Biochemist: We start with an antibody Fv against a DUF2493 domain-containing protein from unclassified Caudoviricetes.

The target sequence is: MIALVTGGREYRDRRELYGVLDKLHAERSFKFLVHGGARGADRMAHKWAKERGVQPVAMEALWDTEGDPAGTNRNLRMYEFAKPELIIAFSGGRGTANMMKVGYDAKRAGDPVEIIDVEDLSYA

The starting design is: VH: EVQLVQSGAEVKKPGSSVKVSCKASGYTFRSYFISWVRQAPGQGLEWMGEIDPSPVIPYYAQKFQGRVTITADESTSTAYMELSSLRSEDTAVYYCARVSKKTLTMDYWGQGTLVTVSS VL: NFMLTQPHSVSESPGKTVTISCTRSSGSITSNHVQWYQQRPGSAPTTVIYRNNERPSGVPDRFSGSIDSSSNSASLTISGLKTEDEADYYCQSADRETLAYVFGGGTKLTVL

This is the structural model for those sequences.
């Protein structure tokens, strides 16, 4: 399974991230973990993947050549390249919101992608 | 109990705007999309757009792009649809509907708001 | 963009079975899931089938959905018809290119 992680540059809750990823990996068996290569959630997920024997894939934005839309453009490229079956969103800002939007647009288009917003995890 | 309660009927002049509210209760508001669907008298259903209430991301049908604005206020669990430059063919019942983010299907509907546009 | 075509009306007697078709004009019916809504006069729609053939809680099992890829269509089947089933029925899918929800034109079911 290919999983994609998104989240804020100021995300710091290591216990939450490791707990969520450990549970989902146990259930889904990740082979690749894709992320945007930023600090915060991305870097933390990268480290988690290395520690668990999951292949991390960093896809950084091209800020120098694309300017303001670079983050959005990278999120589109990241989705199209990885075609993840699972997107896991940790708390974050506009970039995280945009990545979730990319996932929901793809799901509406018919892709078999699941989006998990960690803030919405429910035991209902 | 999941409920979507909409604002009351409105009568509008051509060229004006209308803003319909949809107050949600009985579930975690941010966890579902809210869609807006209209139905002209004697006609079928037509999708207008939807919103992710947090982080407040709207999606619009191409037909309504530029005339419709969809917003949400998480603190009041209320979504809004505003349609501008009203014409007589905008006379319809306007519905909000809750959309599962998992299945992308509508599961609960508001009662509808009749908007009449007449000169 | 595509259209979903439904018969304008169908009628059948109580206790019998009716099938309402929903034909997609272009692109494959299988590209996106099909939902079915029931709307009684003066009321908001309610969902009776989602994801082609799944029923929400509280919808009787006499309502069923199916897909026929060879005719590029979806169908709603209602067995054991009851007078309370008299309503308008709409199919709905999503357009892969525009990302819009698309509704069929609706079918008026009369239970005689």
């Amino acid at each position: 399974m290919i999983a994609l992680v998104t989240g804020g540059r100021e995300y710091r809750d290591r216990r939450e991230l490791y707990g969520v990823l450990d549970k989902l990996h146990a259930e889904r068996s990740f082979k690749f973990l894709v992320h945007g290569g930023a600090r915060g959630a991305d870097r933390m997920a990268h480290k988690w993947a290395k520690e668990r024997g999951v292949q991390p894939v960093a896809m950084e934005a091209l800020w120098d050549t694309e300017g303001d839309p670079a983050g959005t453009n990278r999120n589109l490229r990241m989705y199209e390249f990885a075609k993840p079956e699972l997107i896991i969103a940790f708390s974050g800002g506009r970039g995280t919101a945009n990545m979730m939007k990319v996932g929901y647009d793809a799901k509406r288009a018919g892709d078999p992608v699941e989006i998990i917003d960690v803030e919405d995890l429910s035991y209902a | 109990e999941v409920q979507l309660v909409q604002s009351g009927a409105e009568v509008k002049k051509p060229g004006s705007s209308v803003k319909v509210s949809c107050k949600a209760s009985g579930y975690t508001f941010r966890s579902y999309f809210i869609s807006w669907v209209r139905q002209a008298p004697g006609q079928g259903l037509e999708w207008m757009g939807e919103i992710d209430p947090s982080p407040v991301i709207p999606y619009y049908a191409q037909k309504f792009q530029g005339r419709v604005t969809i917003t949400a206020d998480e603190s009041t669990s209320t979504a809004y649809m505003e349609l501008s430059s009203l014409r007589s063919e905008d006379t319809a019942v306007y519905y909000c509907a809750r959309v599962s983010k998992k299945t992308l299907t509508m599961d609960y509907w508001g009662q509808g708001t009749l908007v009449t546009v007449s000169s | 963009n595509f259209m979903l075509t439904q018969p304008h009306s169908v009628s059948e007697s109580p206790g019998k079975t009716v099938t309402i078709s929903c034909t997609r004009s272009s692109g494959s019916i299988t590209s996106n899931h099909v939902q079915w809504y029931q709307q009684r006069p003066g009321s908001a729609p309610t969902t009776v089938i989602y994801r082609n053939n799944e029923r929400p809680s509280g919808v009787p099992d006499r309502f069923s959905g199916s897909i026929d890829s060879s005719s590029n269509s979806a169908s709603l089947t209602i067995s054991g018809l009851k007078t309370e089933d008299e309503a308008d029925y709409y199919c709905q899918s999503a357009d892969r290119e525009t990302l819009a929800y698309v509704f069929g034109g609706g079918t008026k079911l009369t239970v005689l």

How does the antibody sit?

Structural biologist: The structures are computed, as is every verdict on binding; nothing is measured. Numbering runs sequentially along each chain, without an antibody scheme.

Both chains converge on target R108. Heavy-chain E50 forms a salt bridge with it, while heavy-chain L104 and light-chain N32, L99 and Y101 gather around. Heavy-chain F33 and K101 rest against target Y104, and heavy-chain R30 reaches an acidic patch of target D117, E119 and D120. Each round modifies the incumbent, the best design so far, and is compared with it.

Biochemist: What happens in the first round, with heavy-chain F33→A + light-chain L99→N?

Structural biologist: F33 lies against target Y104, and L99 covers target D105, R108 and A109, with a backbone hydrogen bond to R108. Predicted affinity is far lower, and no reliable pose emerges. Both substitutions remove hydrophobic surface, so either could be responsible.

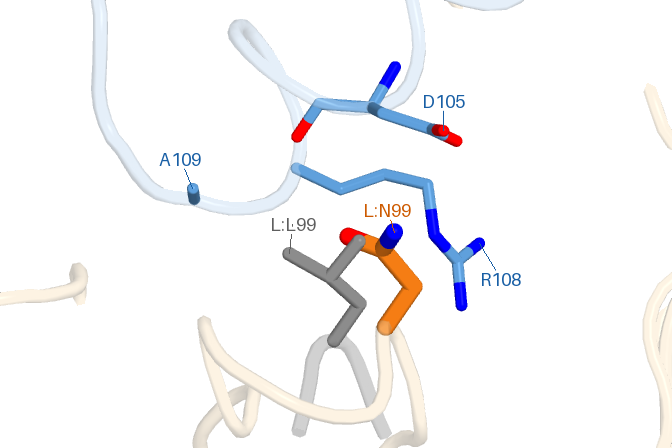
Light-chain L99→N is shown near target D105, R108 and A109, with the old side chain gray, the new one orange and target residues blue. Dashes in these pictures mark polar contacts in a single prediction; the description keeps to bonds found in a majority of the models.

Biochemist: And heavy-chain L104→V + light-chain Y101→D?

Structural biologist: The leucine contacts target K107 and R108; the tyrosine leans on R108 and hydrogen-bonds to it. Computed binding goes down sharply. The new contacts are uncertain, but the shorter side chains may leave the arginine poorly enclosed, despite aspartate's complementary charge.

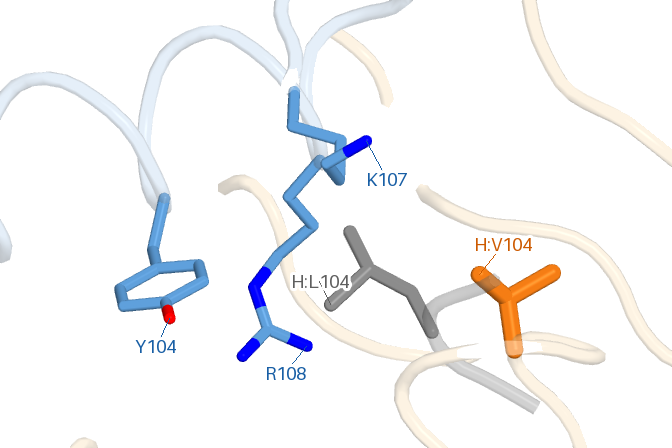
Heavy-chain L104→V is overlaid on the earlier pose beside target Y104, K107 and R108.

Biochemist: What about heavy-chain Y59→H + light-chain S31→T?

Structural biologist: Y59 only grazes target K101, Y104 and D105, as S31 does target A109 and G110. The modelled interface deteriorates. The antibody cannot be placed with confidence, and such faint original contacts do not explain the loss.

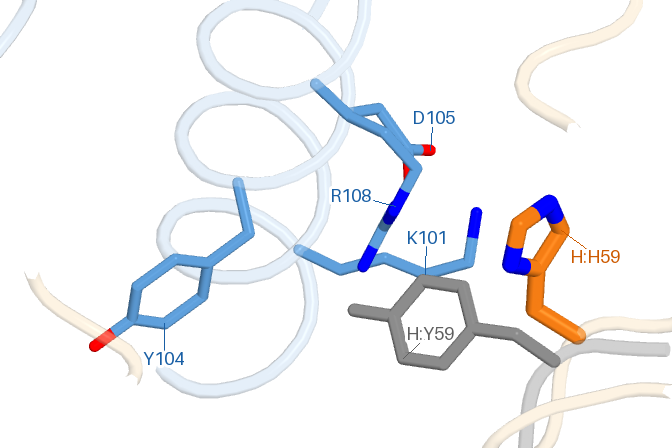
Heavy-chain Y59→H appears with target K101, Y104, D105 and R108.

Biochemist: How does heavy-chain P58→L + light-chain Y101→F fare?

Structural biologist: P58 has no stable target contact, while Y101 offers its ring and hydrogen bond to target R108. Predicted affinity is much higher, and this becomes the incumbent.

F101 keeps the packing without the hydrogen bond, and L58 makes no lasting contact either. Elsewhere, heavy-chain S31 and Y59 gain hydrogen bonds to target D120 and D105 respectively, and heavy-chain P55 meets target M100. Removing proline may let the loop settle differently, and the hydroxyl seems dispensable, but the credit cannot be divided.

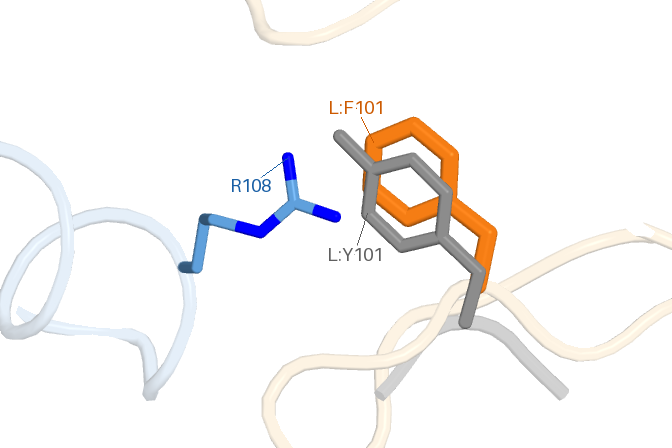
Light-chain Y101→F is shown beside target R108.

Biochemist: From there, what does light-chain S31→Q + R96→L do?

Structural biologist: S31 skims target A109 and G110, and R96 rests on A109. Computed binding goes down a long way. Both replacements keep those contacts, but the pose shifts and light-chain L99 loses target A109. That displacement may account for the loss.

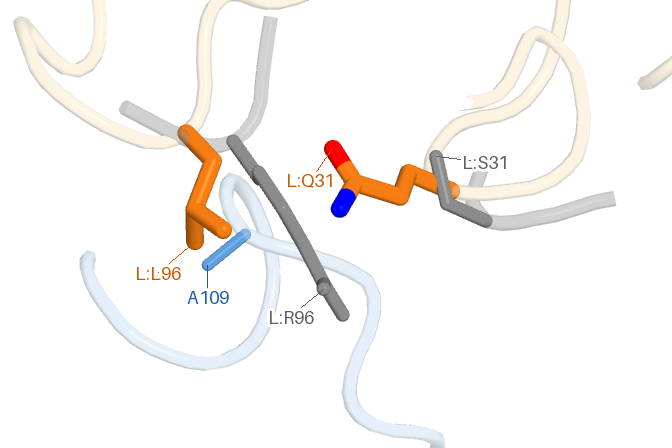
Light-chain S31→Q + R96→L appears with target A109.

Biochemist: What comes of heavy-chain L104→Y + light-chain L99→K?

Structural biologist: These leucines flank target R108, with L104 also on target K107 and L99 on target D105 and A109. The modelled interface deteriorates badly.

The new tyrosine adds packing against target Y104 and a hydrogen bond to its backbone, and other heavy-chain contacts appear. However, K99 no longer packs against target R108 or A109, and heavy-chain Y59 also loses R108. The gains probably cannot repay uncovering that arginine and bringing a positive charge near it.

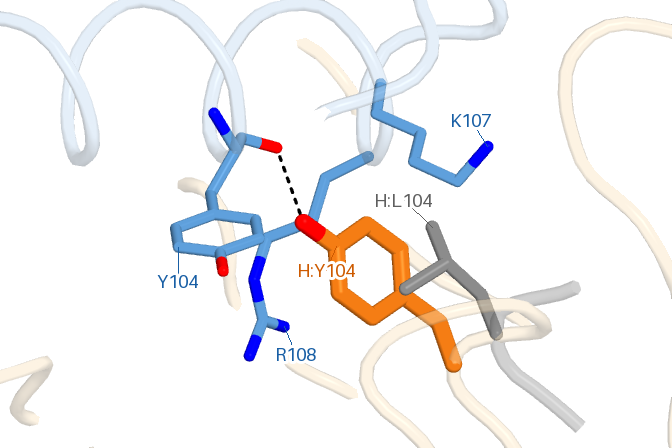
Heavy-chain L104→Y is drawn with target Y104, K107 and R108.

Biochemist: And heavy-chain D52→L + P53→S?

Structural biologist: D52 just brushes target Y104, and P53 has no consistent partner. Computed binding goes up, so both substitutions join the incumbent.

The new residues touch the target no more than the old ones. Instead, heavy-chain I57 gains packing with target M100, heavy-chain Y59 hydrogen-bonds to the backbone of target D105, and heavy-chain K101 forms a salt bridge with target D120. The benefit looks indirect, perhaps through loop shape or removal of a negative charge.

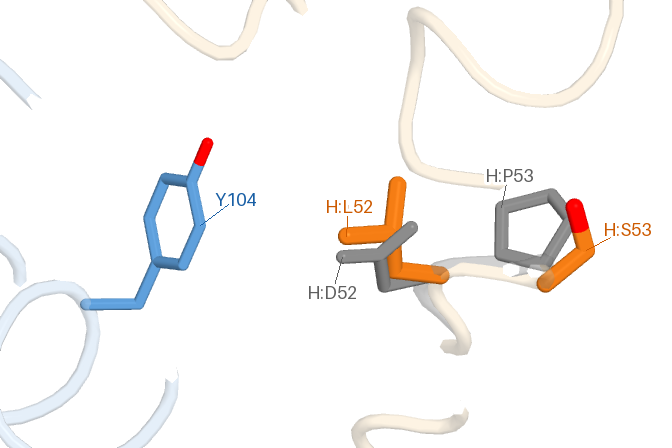
Heavy-chain D52→L + P53→S is shown near target Y104.

Biochemist: How about heavy-chain P55→H + K102→R?

Structural biologist: P55 sits against target A97 and M100, and the backbone of K102 hydrogen-bonds to target K107. Predicted affinity is lower. Yet those contacts survive, H55 adds a hydrogen bond to target D117, and heavy-chain L52 settles against target Y104. The contacts leave this result unexplained.

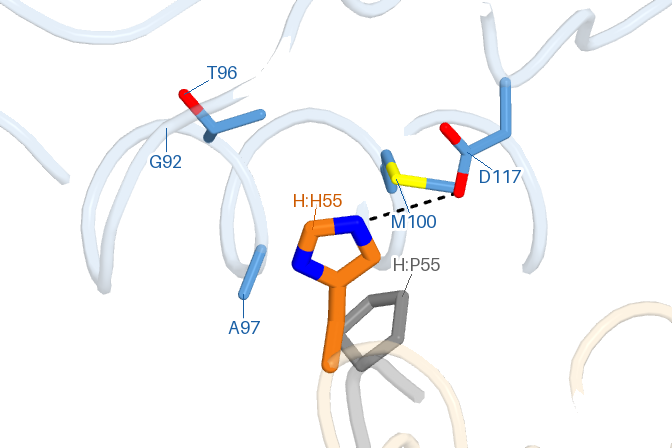
Heavy-chain P55→H appears among target G92, T96, A97, M100 and D117.

Biochemist: What follows from heavy-chain K101→D + L104→W?

Structural biologist: The lysine contacts target Y104 and pairs with target D120; the leucine lies along target K107 and R108. The modelled interface deteriorates.

Tryptophan keeps the leucine's partners and adds target Y104, but D101 disengages. Heavy-chain I57 loses target M100, and heavy-chain K102 loses its bond to target K107. Both the broken salt bridge and the extra bulk are plausible causes.

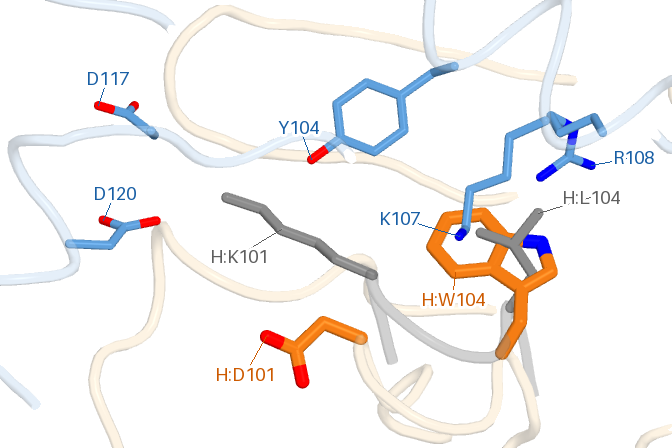
Heavy-chain K101→D + L104→W is drawn with target Y104, K107, R108, D117 and D120.

Biochemist: Where does heavy-chain F33→T + E50→Y lead?

Structural biologist: F33 meets the ring of target Y104, and E50 pairs with target R108. Computed binding goes down steeply, leaving no trustworthy pose. Giving up an aromatic contact and a charge pair together probably undermines the centre of the site.

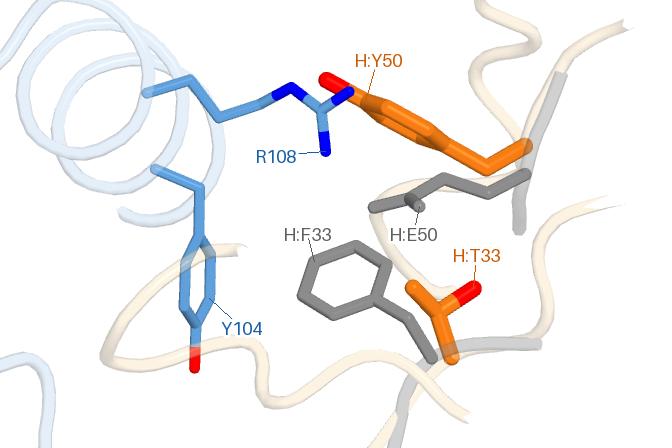
Heavy-chain F33→T + E50→Y is superimposed on the earlier pose with target Y104 and R108.

Biochemist: And heavy-chain R30→Y + light-chain N32→H?

Structural biologist: R30 forms salt bridges with target D117, E119 and D120, while N32 hydrogen-bonds to the backbone of target R108. Predicted affinity is essentially unchanged, and the incumbent stays.

Y30 bonds to the backbone of target E119 and leans on D120. H32 keeps the bond to R108 and adds packing with target A109 and G110, though heavy-chain I57 loses target M100. Gains may offset losses, or those salt bridges may contribute little.

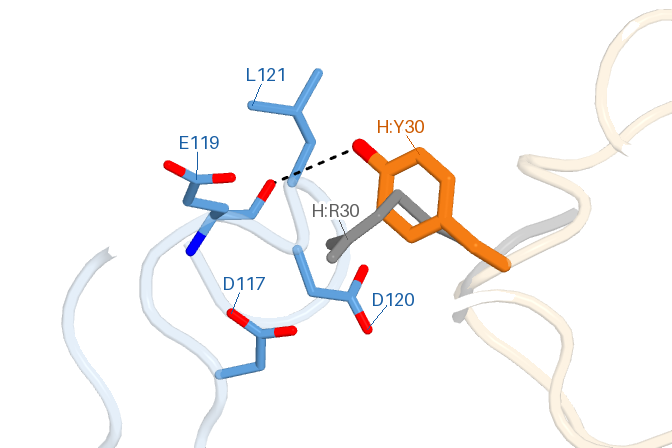
Heavy-chain R30→Y is shown beside target D117, E119, D120 and L121.

Biochemist: What does heavy-chain F33→P + light-chain N32→D give?

Structural biologist: F33 contacts target Y104, and N32 holds the backbone of target R108. The modelled interface deteriorates severely.

Proline still meets Y104, but D32 only grazes target R108 and G110. Heavy-chain I57 loses target M100, and heavy-chain Y59 loses the backbone of target D105. Unlike asparagine or histidine, a charged aspartate side chain cannot donate a hydrogen bond, which may matter here; proline could also distort its loop.

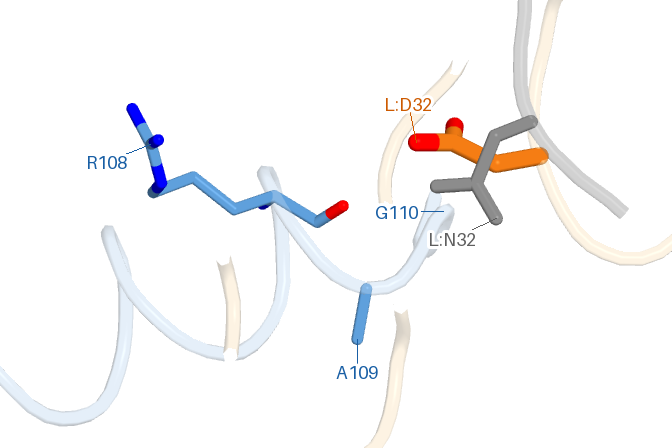
Light-chain N32→D appears with target R108, A109 and G110.

Biochemist: How does the round with heavy-chain L104→G + light-chain F101→R turn out?

Structural biologist: Both original residues press against target R108, and L104 also reaches target K107. Computed binding goes down. Glycine holds no stable contact, and R101 puts a positive charge close to R108. Heavy-chain L52 gains target Y104 while heavy-chain I57 loses target M100. Lost packing and repulsion are the likely costs.

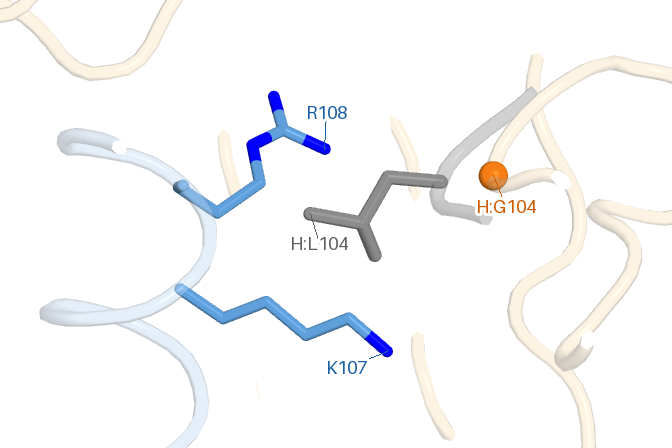
Heavy-chain L104→G is drawn near target K107 and R108.

Biochemist: What about heavy-chain F33→W + E50→I?

Structural biologist: Their partners are again target Y104 and R108, respectively. Predicted affinity is much lower, with no dependable pose. Isoleucine cannot replace the salt bridge, and tryptophan may be too large, although this pair cannot separate those effects.

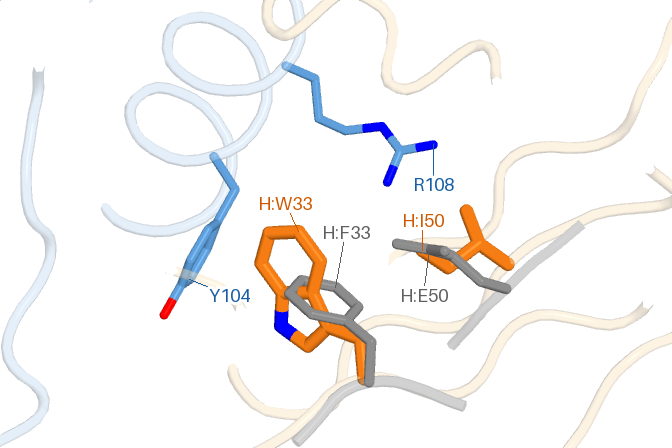
Heavy-chain F33→W + E50→I is overlaid on the earlier pose beside target Y104 and R108.

Biochemist: And heavy-chain E50→W + light-chain R96→V?

Structural biologist: E50 balances the charge of target R108, and R96 lies against target A109. Computed binding goes down heavily, and the antibody's placement is uncertain. Every replacement of E50 shares this result, suggesting that its salt bridge matters, though each comes with another substitution.

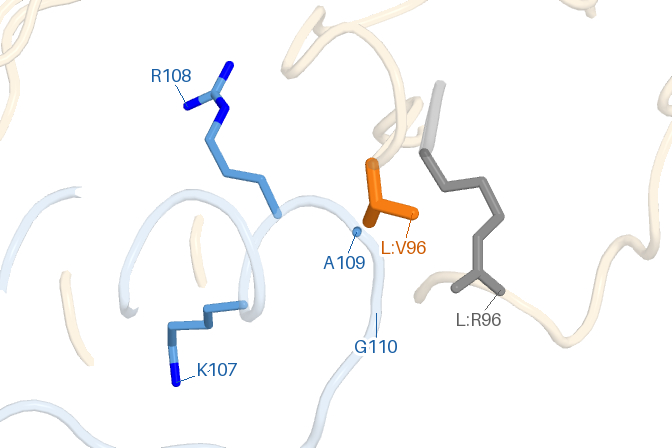
Light-chain R96→V is placed on the earlier pose with target K107, R108, A109 and G110.

Biochemist: What happens with heavy-chain Y59→F + light-chain N32→Y?

Structural biologist: Y59 hydrogen-bonds to the side chain and backbone of target D105 and rests on target R108, whose backbone bonds to N32. The modelled interface deteriorates greatly. F59 packs against target Y104 and R108, and Y32 against R108, but those hydrogen bonds vanish. Packing apparently cannot stand in for them.

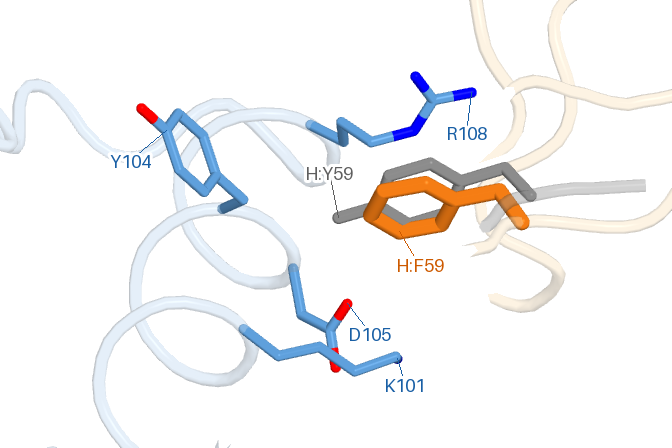
Heavy-chain Y59→F is shown with target K101, Y104, D105 and R108.

Biochemist: How about heavy-chain L52→I + light-chain L99→F?

Structural biologist: L52 lightly brushes target Y104, and L99 spans target D105, R108 and A109. Predicted affinity is lower. I52 has no persistent contact, while F99 keeps D105 and R108, including the backbone hydrogen bond, but loses A109. Shape may matter here, since both replacements remain hydrophobic.

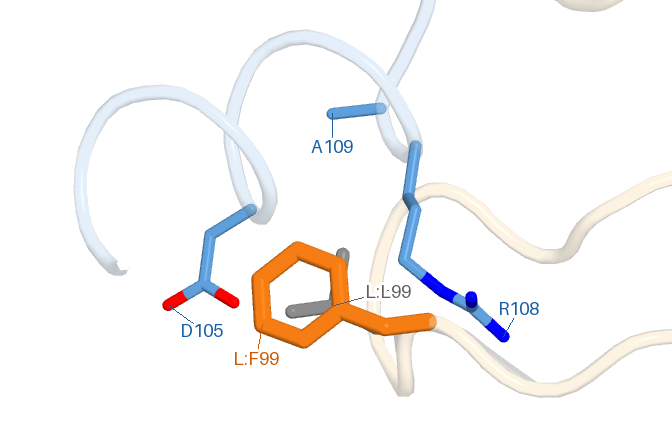
Light-chain L99→F appears beside target D105, R108 and A109.

Biochemist: Which design is best overall?

Structural biologist: The incumbent carrying heavy-chain D52→L + P53→S + P58→L and light-chain Y101→F. Its predicted affinity is far higher than the starting design's, and its interface is modelled with confidence.

Its sequence is: VH: EVQLVQSGAEVKKPGSSVKVSCKASGYTFRSYFISWVRQAPGQGLEWMGEILSSPVILYYAQKFQGRVTITADESTSTAYMELSSLRSEDTAVYYCARVSKKTLTMDYWGQGTLVTVSS VL: NFMLTQPHSVSESPGKTVTISCTRSSGSITSNHVQWYQQRPGSAPTTVIYRNNERPSGVPDRFSGSIDSSSNSASLTISGLKTEDEADYYCQSADRETLAFVFGGGTKLTVL

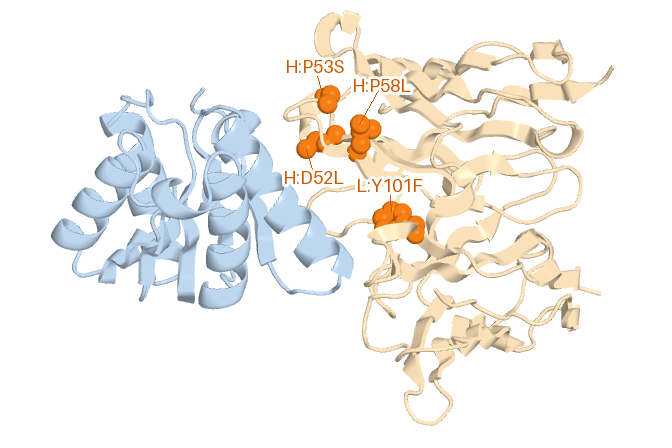
The whole final complex shows the target in pale blue and the binder in pale orange, with side chains that differ from the start as orange spheres.

Biochemist: So what does this target want from a binder?

Structural biologist: The predictions favor enclosing target R108 with an acid at heavy-chain 50, leucines at heavy-chain 104 and light-chain 99, and phenylalanine at light-chain 101. They also favor a compact hydrogen-bond donor at light-chain 32 for that arginine's backbone, and tyrosine at heavy-chain 59 for target D105.

Along the target helix, heavy-chain F33, P55 and I57 supply nonpolar packing across A97, M100, K101 and Y104, and light-chain R96 covers A109. Heavy-chain K101 offers target D120 a positive charge, whereas the charge at heavy-chain 30 seems negotiable. Heavy-chain 52, 53 and 58 may help by positioning their neighbours.

Because the substitutions come in pairs, these individual preferences remain inferences. The predictions argue against putting positive charge beside target R108, removing its acidic partner, shrinking or enlarging the leucines around it, or trading the hydrogen bonds of heavy-chain Y59 and light-chain N32 for packing alone.